Mutations in a nanobody against an AbiEii/AbiGii family toxin

The target was a nucleotidyl transferase of the AbiEii/AbiGii toxin family.

Target sequence: MTVRGQLLLMLQTVAEALGEDFRERLVFVGGCTTALFITDEVTLEDVRATDDVDLIVDLAGYGEWAQLREELRQRGFAESPEDNVICRMRLRDLKVDFMPDDAGILGFTSHWYAAGIETAVTHELTDTLRIKKLSPELFVATKLEAYLGRGAGDLFMSRDMEDILLIVDGRPEIVDEILAAEAEVHRFIAEQFTVLLQNGDFEYFLEGNVRGPAGRTDIVRDRFVAISRGAG

Starting nanobody, numbered sequentially along the chain: EVQLVESGGGLVKPGGSLRLSCAASGFVSSDDISAWFRQAPGKEREFVSKIRDGGRLNYADSVKGRFTISRDNAKNSLYLQMNSLRAEDTAVYYCARLIEINGIDVVIWGQGTLVTVSS

Computed backbone of the complex, before any changes:
């Protein structure tokens, strides 16, 4: 089974276990969803493996959090006392993180989670199975935020940067989608791409990670440039 | 918990070869990014090579064709075969691994091993 096939099976397994009510309340995020944004078939071969499924949930306070956890437990999600991450549950061997958009519960939150929930889009995993995922521009924004966080600035040691590159390479639509995004989102991405393009190692990062015929790296670089400059 | 120890550095003449090793203690998944960096005196640390899931390799242009990265998962070890060495390859070489601790990605660095390329 391909890495992409494994990721799709992971998403389907979690989505089926959640049931219809929860699929409507939760937004799938993180690296397991990267392949869902790729429209270039060749680029789909480059998706990375992960054993984590991450979700954002729109709820308030510990009362709703406790109720959510009990309902998930009834659906086969289990807590492990050995996990030090409050939001983590297990579905068989899968690690599934349920992240409330509430800093009081997590001790942190992403700047982009609220916007991500508001702009979430429906994705059909199968003819009968639908999930919500981030919009493409919010996926890039959340990955940039993660890249800037712990371990920030090391292009070669970042799974988040690999995911960003994969989307810029494998989704030509992303340029227009970012340029048409809400101004705060667009500006954040453009500013961070400007910093990337000024990083002396960025060219080596592109050359080492972009596959394809001669000139592909230039195409991908031009997309980063277009995004960094804005609508022009 | 996870510790990285480099070895294999030393003095070598231009055109010579060295093989660096990096042994990791503790469990390391095949999904981890493993890499070599180097830092010459008075310069910033620079990327040399990495290997990641599926065995995909990256090399800095300055070392392509001369250096080969490899990994032995059974021995929990990372290697850098350095051939056709030049004076500009003189640096402290560090191995690095991306691991997950409590749901958080963390880069672990080794202590470094000195490579000197001189007549």
């Amino acid at each position: 089974m391909t890495v992409r096939g494994q990721l799709l099976l992971m998403l389907q397994t979690v989505a089926e276990a959640l049931g219809e009510d929860f699929r409507e309340r939760l937004v799938f995020v993180g690296g397991c969803t990267t392949a869902l944004f790729i429209t270039d078939e060749v680029t789909l071969e480059d998706v990375r493996a992960t054993d984590d499924v991450d979700l954002i949930v729109d709820l308030a306070g510990y009362g709703e959090w406790a109720q959510l956890r009990e309902e998930l437990r009834q659906r086969g999600f289990a807590e492990s006392p050995e996990d030090n991450v409050i939001c983590r549950m297990r579905l068989r061997d899968l690690k599934v993180d349920f992240m409330p958009d509430d800093a009081g519960i997590l001790g942190f939150t992403s700047h982009w989670y609220a916007a991500g929930i508001e702009t979430a889009v429906t994705h059909e995993l199968t003819d009968t199975l639908r999930i919500k995922k981030l919009s493409p521009e919010l996926f890039v924004a959340t990955k940039l935020e993660a890249y800037l966080g712990r371990g920030a600035g090391d292009l070669f040691m970042s799974r988040d940067m690999e995911d960003i590159l994969l989307i810029v390479d494998g989704r030509p639509e992303i340029v227009d989608e970012i340029l048409a995004a809400e101004a705060e989102v667009h500006r954040f991405i453009a500013e961070q791409f400007t910093v990337l393009l000024q990083n002396g190692d960025f060219e080596y990062f592109l050359e080492g990670n972009v596959r394809g015929p001669a000139g592909r790296t230039d195409i991908v670089r031009d997309r980063f440039v277009a995004i960094s400059r804005g609508a022009g | 918990e996870v510790q990285l120890v480099e070895s294999g550095g030393g003095l070598v003449k231009p055109g010579g070869s060295l093989r660096l090793s990096c042994a990791a203690s503790g469990f390391v998944s095949s999904d981890d990014i493993s890499a070599w960096f180097r830092q010459a005196p008075g310069k910033e640390r620079e990327f040399v090579s990495k290997i990641r899931d599926g065995g995909r390799l990256n090399y800095a242009d300055s070392v392509k064709g001369r250096f080969t990265i490899s990994r032995d998962n059974a021995k929990n070890s990372l290697y850098l075969q350095m051939n056709s060495l030049r004076a500009e390859d003189t640096a402290v070489y560090y191995c690095a691994r991306l691991i997950e601790i409590n749901g958080i990605d963390v880069v672990i660095w080794g202590q470094g091993t000195l490579v000197t390329v001189s007549s």

All structures and binding outcomes here are predictions, with no experimental measurements behind them.

Predicted binding strength for the first candidate, I104L, seemed level with the starting design, which remained the baseline. In the binder's CDR3, Ile104 only grazed target Arg150, and leucine made no lasting contact, so there was apparently little to lose.

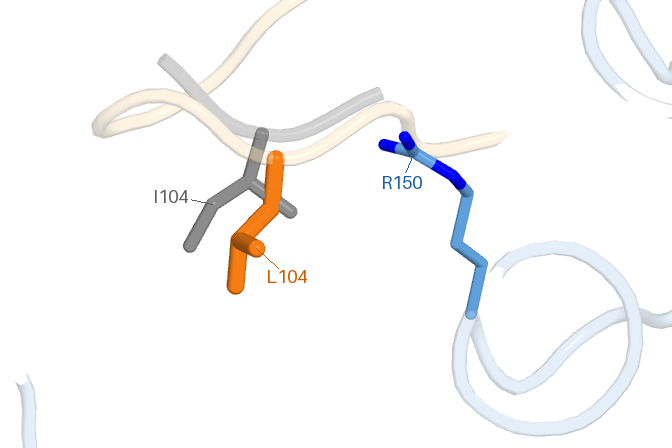
I104L beside target Arg150, with the old side chain gray, the new one orange and the target blue. These views use one predicted model apiece and draw its polar contacts as dashes; the discussion ignores those that don't recur across predictions.

Following R52A, R97S and L98V, the binder was expected to bind about as tightly as the baseline, which was retained. In CDR2, Ala52 gave up arginine's salt bridge to target Glu162 and hydrogen bond to target Asn209. In CDR3, position 97 stayed peripheral, while Val98 kept contact with target Met157 but not Arg159. New packing, of binder Asp31 against target Ala49 and binder Ile33 against target Arg159 and Glu162, may have compensated.

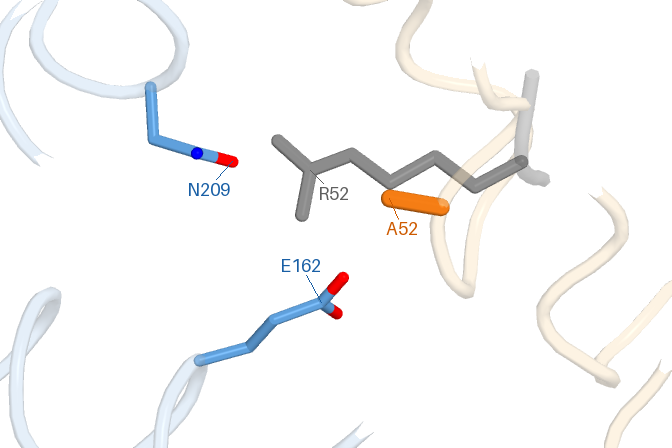
R52A with target Glu162 and Asn209.

I33F, K50Y and R52K together rendered the binder less potent in the prediction and were set aside. Binder Ile33, in CDR1, had rested against target Met157. In CDR2, Lys50 had hydrogen-bonded to the backbone of target Phe156 and, like binder Arg52, paired with target Glu162. No reliable pose emerged. Two new aromatic rings might have crowded this patch, but no single mutation could be blamed.

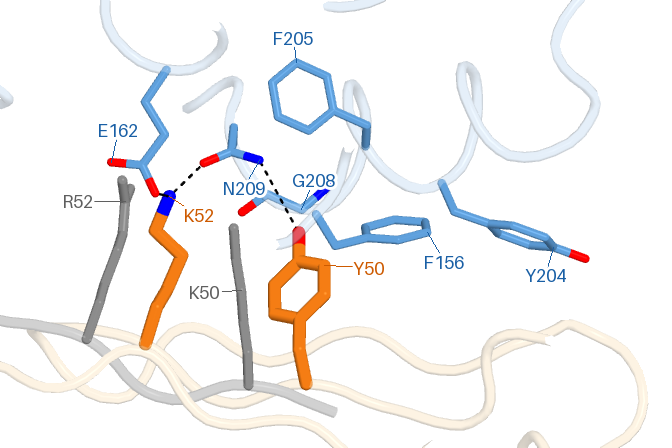
K50Y and R52K with target Phe156, Glu162 and Asn209.

For R56Y, in CDR2, computed binding persisted essentially unchanged, and the baseline stood. Arginine had placed its positive charge near target Arg211, whereas tyrosine lay against target Asp46 and Arg211. Binder Asp105 also gained a salt bridge to target Arg150. The contacts did not explain why these changes brought no benefit.

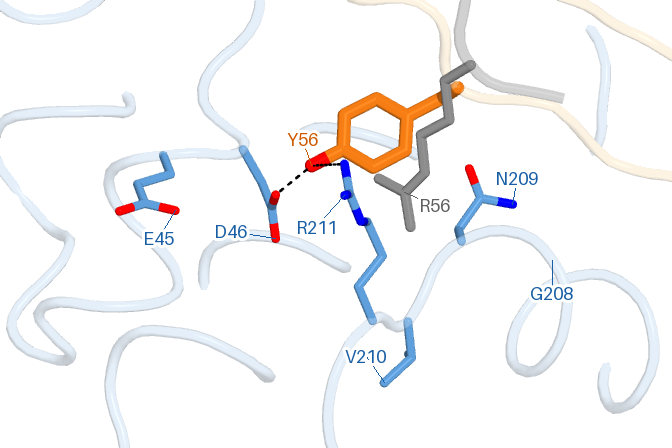
R56Y with target Asp46, Asn209 and Arg211.

Modelled binding after L98Y deteriorated sharply, and the mutation was dropped. Binder Leu98 had fitted against target Met157 and Arg159, while the tyrosine candidate could not be placed with confidence. Since valine had been tolerated in combination, the site probably accepted a smaller aliphatic group more readily than a long, polar-tipped ring.

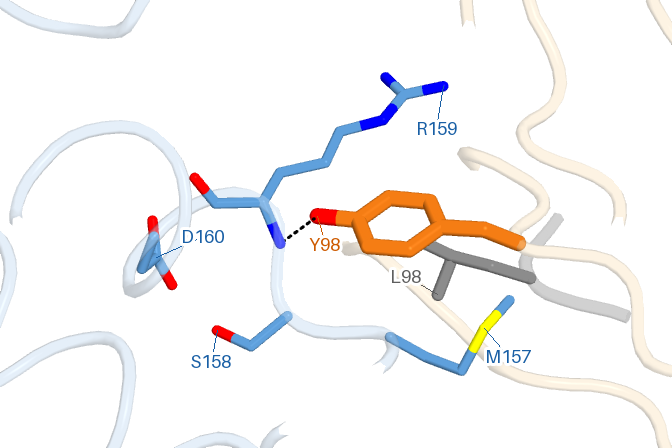
L98Y with target Met157 through Asp160.

Predicted binding strength for the V107I candidate seemed higher, and it became the baseline. This CDR3 residue touched target Met157 both before and after, and the extra carbon plausibly gave a snugger hydrophobic fit. Binder Lys50 also gained a hydrogen bond to target Asn209, and binder Asn58 settled against the same residue.

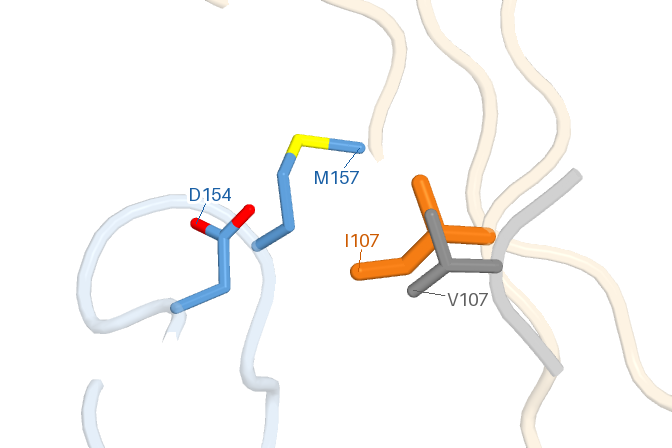
V107I with target Asp154 and Met157.

Following R52K, N58T and L98Y, the binder was expected to bind far less tightly, and none was kept. In the baseline, binder Arg52 paired with target Glu162, CDR2 residue Asn58 hydrogen-bonded to the backbone of target Gly208, and binder Leu98 leaned on target Arg159. No dependable pose showed what replaced these contacts. L98Y was the likeliest cause, having done similar harm alone.

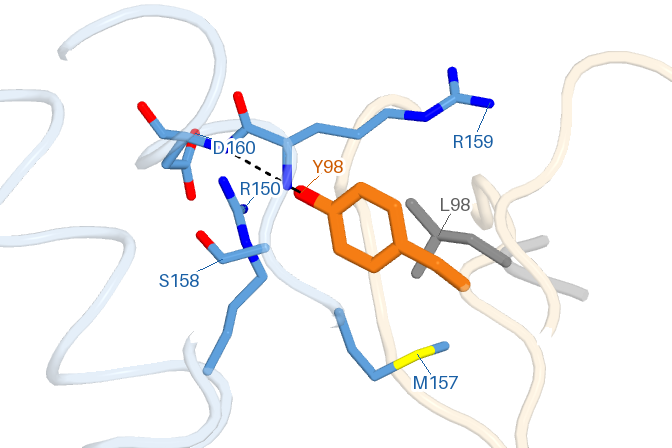
L98Y with target Arg150, Met157 and Arg159.

I33L rendered the binder more potent in the prediction and joined V107I in the baseline. Both isomers packed against target Met157, so leucine, which branches farther from the backbone, may simply have seated the binder better. Binder Arg52 now lay against target Arg48 despite their like charges, and binder Asp53 made a backbone hydrogen bond with target Ala49. The gain came although salt bridges from binder Asp32 to target Arg159 and binder Lys50 to target Glu162 were lost.

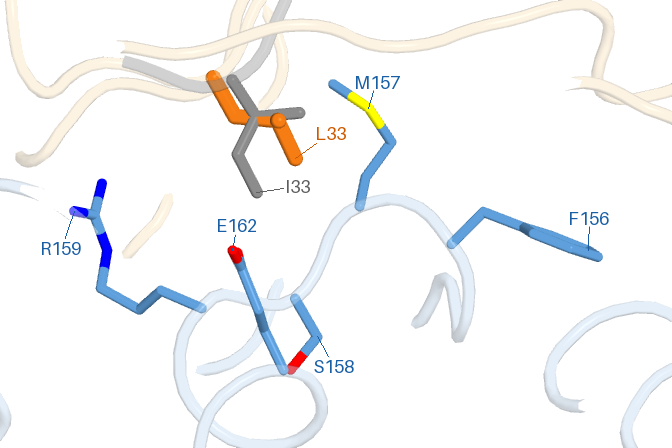
I33L with target Met157, Arg159 and Glu162.

For R56S, computed binding deteriorated greatly, so arginine stayed. By this stage binder Arg56 packed against target Asp46 and Arg211, formed salt bridges with target Asp46 and Asp169, and hydrogen-bonded to the backbone of target Asn209. Serine, short and neutral, merely brushed Arg211. The two salt bridges lost with I33L returned, evidently without making up the difference.

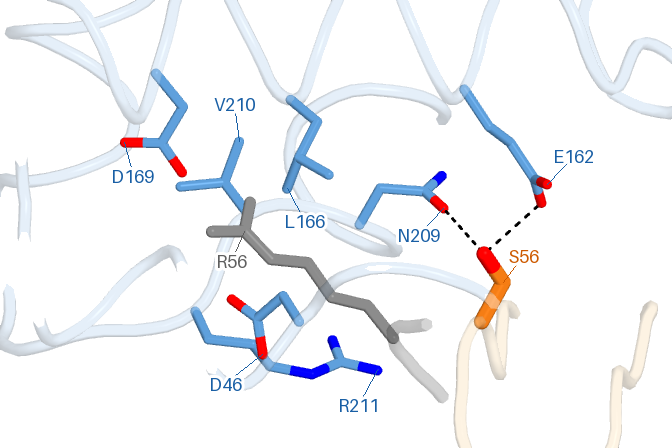
R56S with target Asp46, Asp169, Asn209 and Arg211.

Modelled binding after R56Y, made this time on the updated baseline, deteriorated steeply, and the candidate was discarded. Tyrosine still packed against target Arg211 but reproduced neither arginine's salt bridges nor its hydrogen bond. Backbone hydrogen bonds to target Val47 and Ala49 also disappeared. A once neutral mutation had probably become costly because binder Arg56 now did much more at the interface.

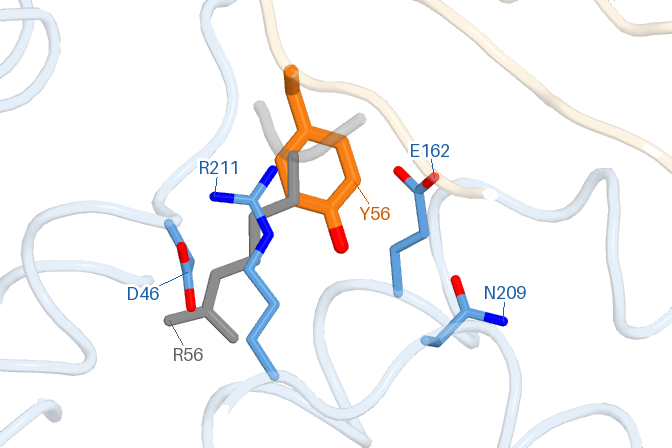
R56Y with target Asp46, Asn209 and Arg211, the old binder laid onto the new pose.

Predicted binding strength for the candidate with R52N, N58F and I104L seemed higher, and all three entered the baseline. Binder Asn52 hydrogen-bonded to target Glu162 in place of the salt bridge, removing a positive charge from beside target Arg48. Binder Phe58 packed against target Asn209 without asparagine's hydrogen bond, and binder Leu104 kept the contact isoleucine had by then made with target Arg150. Binder Asp53 lost its backbone bond to target Ala49 but paired with target Arg159. Reduced repulsion and a broad aromatic face may both have helped, though neither was tested alone.

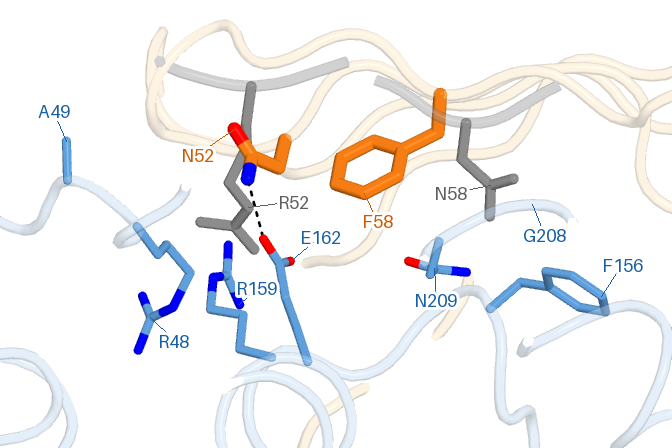
R52N and N58F with target Arg48, Glu162 and Asn209.

Following D31K, R56I and I107V, the binder was expected to bind much less tightly, and the baseline held. In CDR1, Lys31 removed a negative charge near target Asp51 and made a backbone hydrogen bond to target Arg159. Binder Ile56 still touched target Asp46 and Arg211 but lacked arginine's polar bonds. Binder Val107 no longer reached target Ala152, and CDR3 lost contacts with target Arg150 and Gly151. Earlier single mutations pointed to positions 56 and 107, leaving the effect of D31K unresolved.

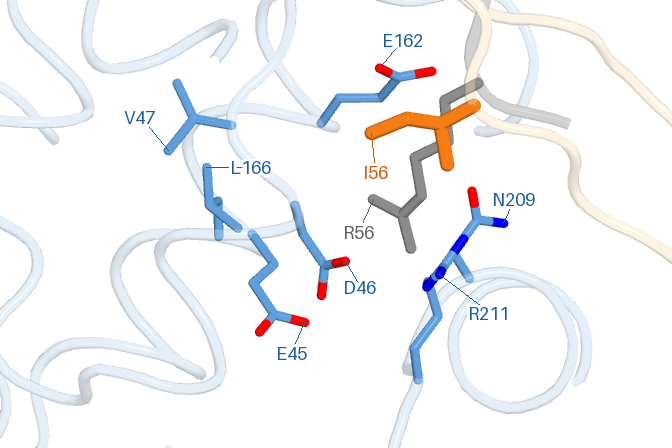
R56I with target Asp46, Asn209 and Arg211.

I107Y rendered the binder far less potent in the prediction and was not adopted. Binder Ile107 had nestled against target Ala152 and Met157, and with tyrosine no convincing complex was found. A space that favored isoleucine over valine was presumably too small for a phenol ring.

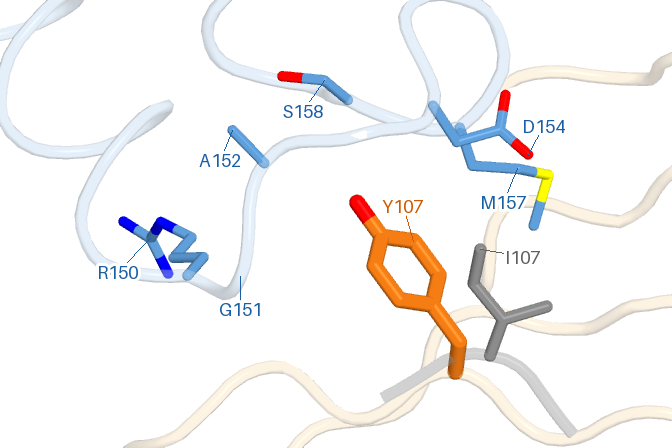
I107Y with target Ala152 and Met157.

For K50M, computed binding deteriorated severely, and lysine was retained. Binder Lys50 had donated a hydrogen bond to the backbone of target Phe156. Methionine has a similar shape but no charged amino group, which suggested that this group mattered, although the new pose was too uncertain to confirm it.

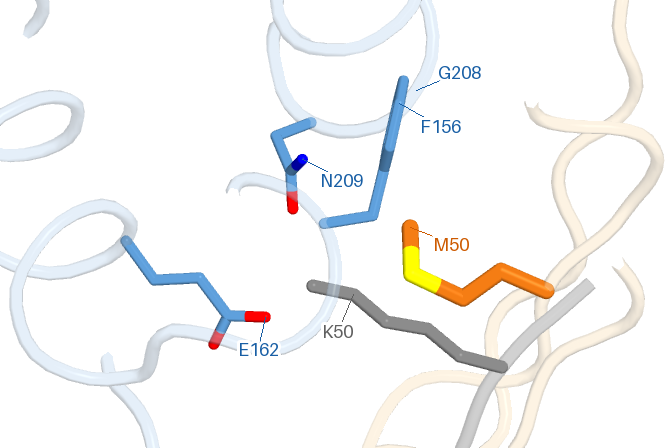
K50M with target Phe156 and Glu162.

Modelled binding after L33I, F58N and I107V deteriorated greatly, leaving the baseline in place. Binder Ile33 and Val107 still met target Met157, but valine missed target Ala152, and binder Asn58 only skimmed target Gly208 and Asn209. Hydrogen bonds from binder Asn52 to target Glu162 and binder Arg56 to target Asn209 vanished too. The result agreed with the earlier gains at positions 33 and 107 without isolating position 58.

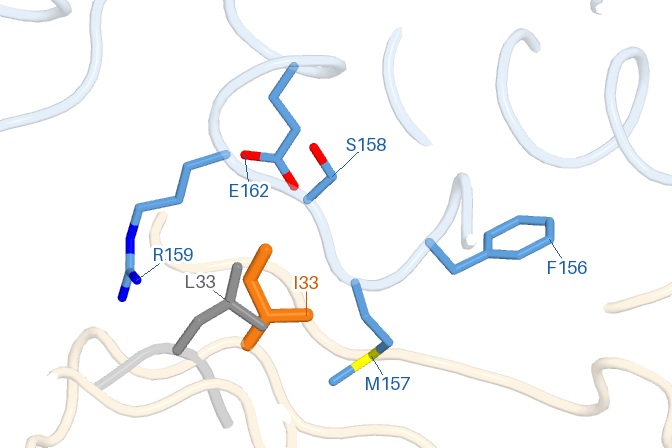
L33I with target Met157, Arg159 and Glu162.

The best design overall carried I33L, R52N, N58F, I104L and V107I, and was predicted, with a confidently modelled interface, to bind far better than the start.

Final sequence: EVQLVESGGGLVKPGGSLRLSCAASGFVSSDDLSAWFRQAPGKEREFVSKINDGGRLFYADSVKGRFTISRDNAKNSLYLQMNSLRAEDTAVYYCARLIEINGLDVIIWGQGTLVTVSS

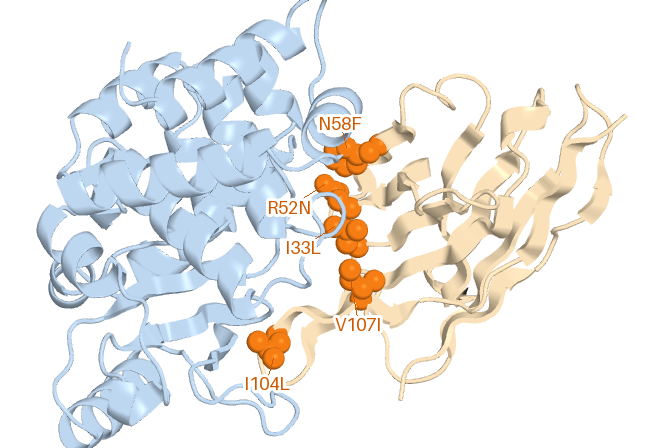
The final complex, with the target pale blue, the binder pale orange and the side chains that differ from the start as orange spheres.

The predictions favored a hydrophobic cradle for target Met157, built from binder Leu33, Ala35, Phe37, Leu98 and Ile107, with binder Phe47 against target Phe156. Aliphatic shape mattered there: leucine was preferred to isoleucine at 33, and isoleucine to valine at 107. Around this core, they favored lysine at binder position 50 to reach the target backbone, and arginine at 56 to engage target Asp46 and Asn209. A neutral hydrogen-bond donor at 52, an aromatic ring at 58 and leucine at 104 were supported only as a group. The changes to avoid, by these predictions, were tyrosine at 98 or 107, removal of the amino group at 50, and replacement of binder Arg56 once its polar contacts had formed.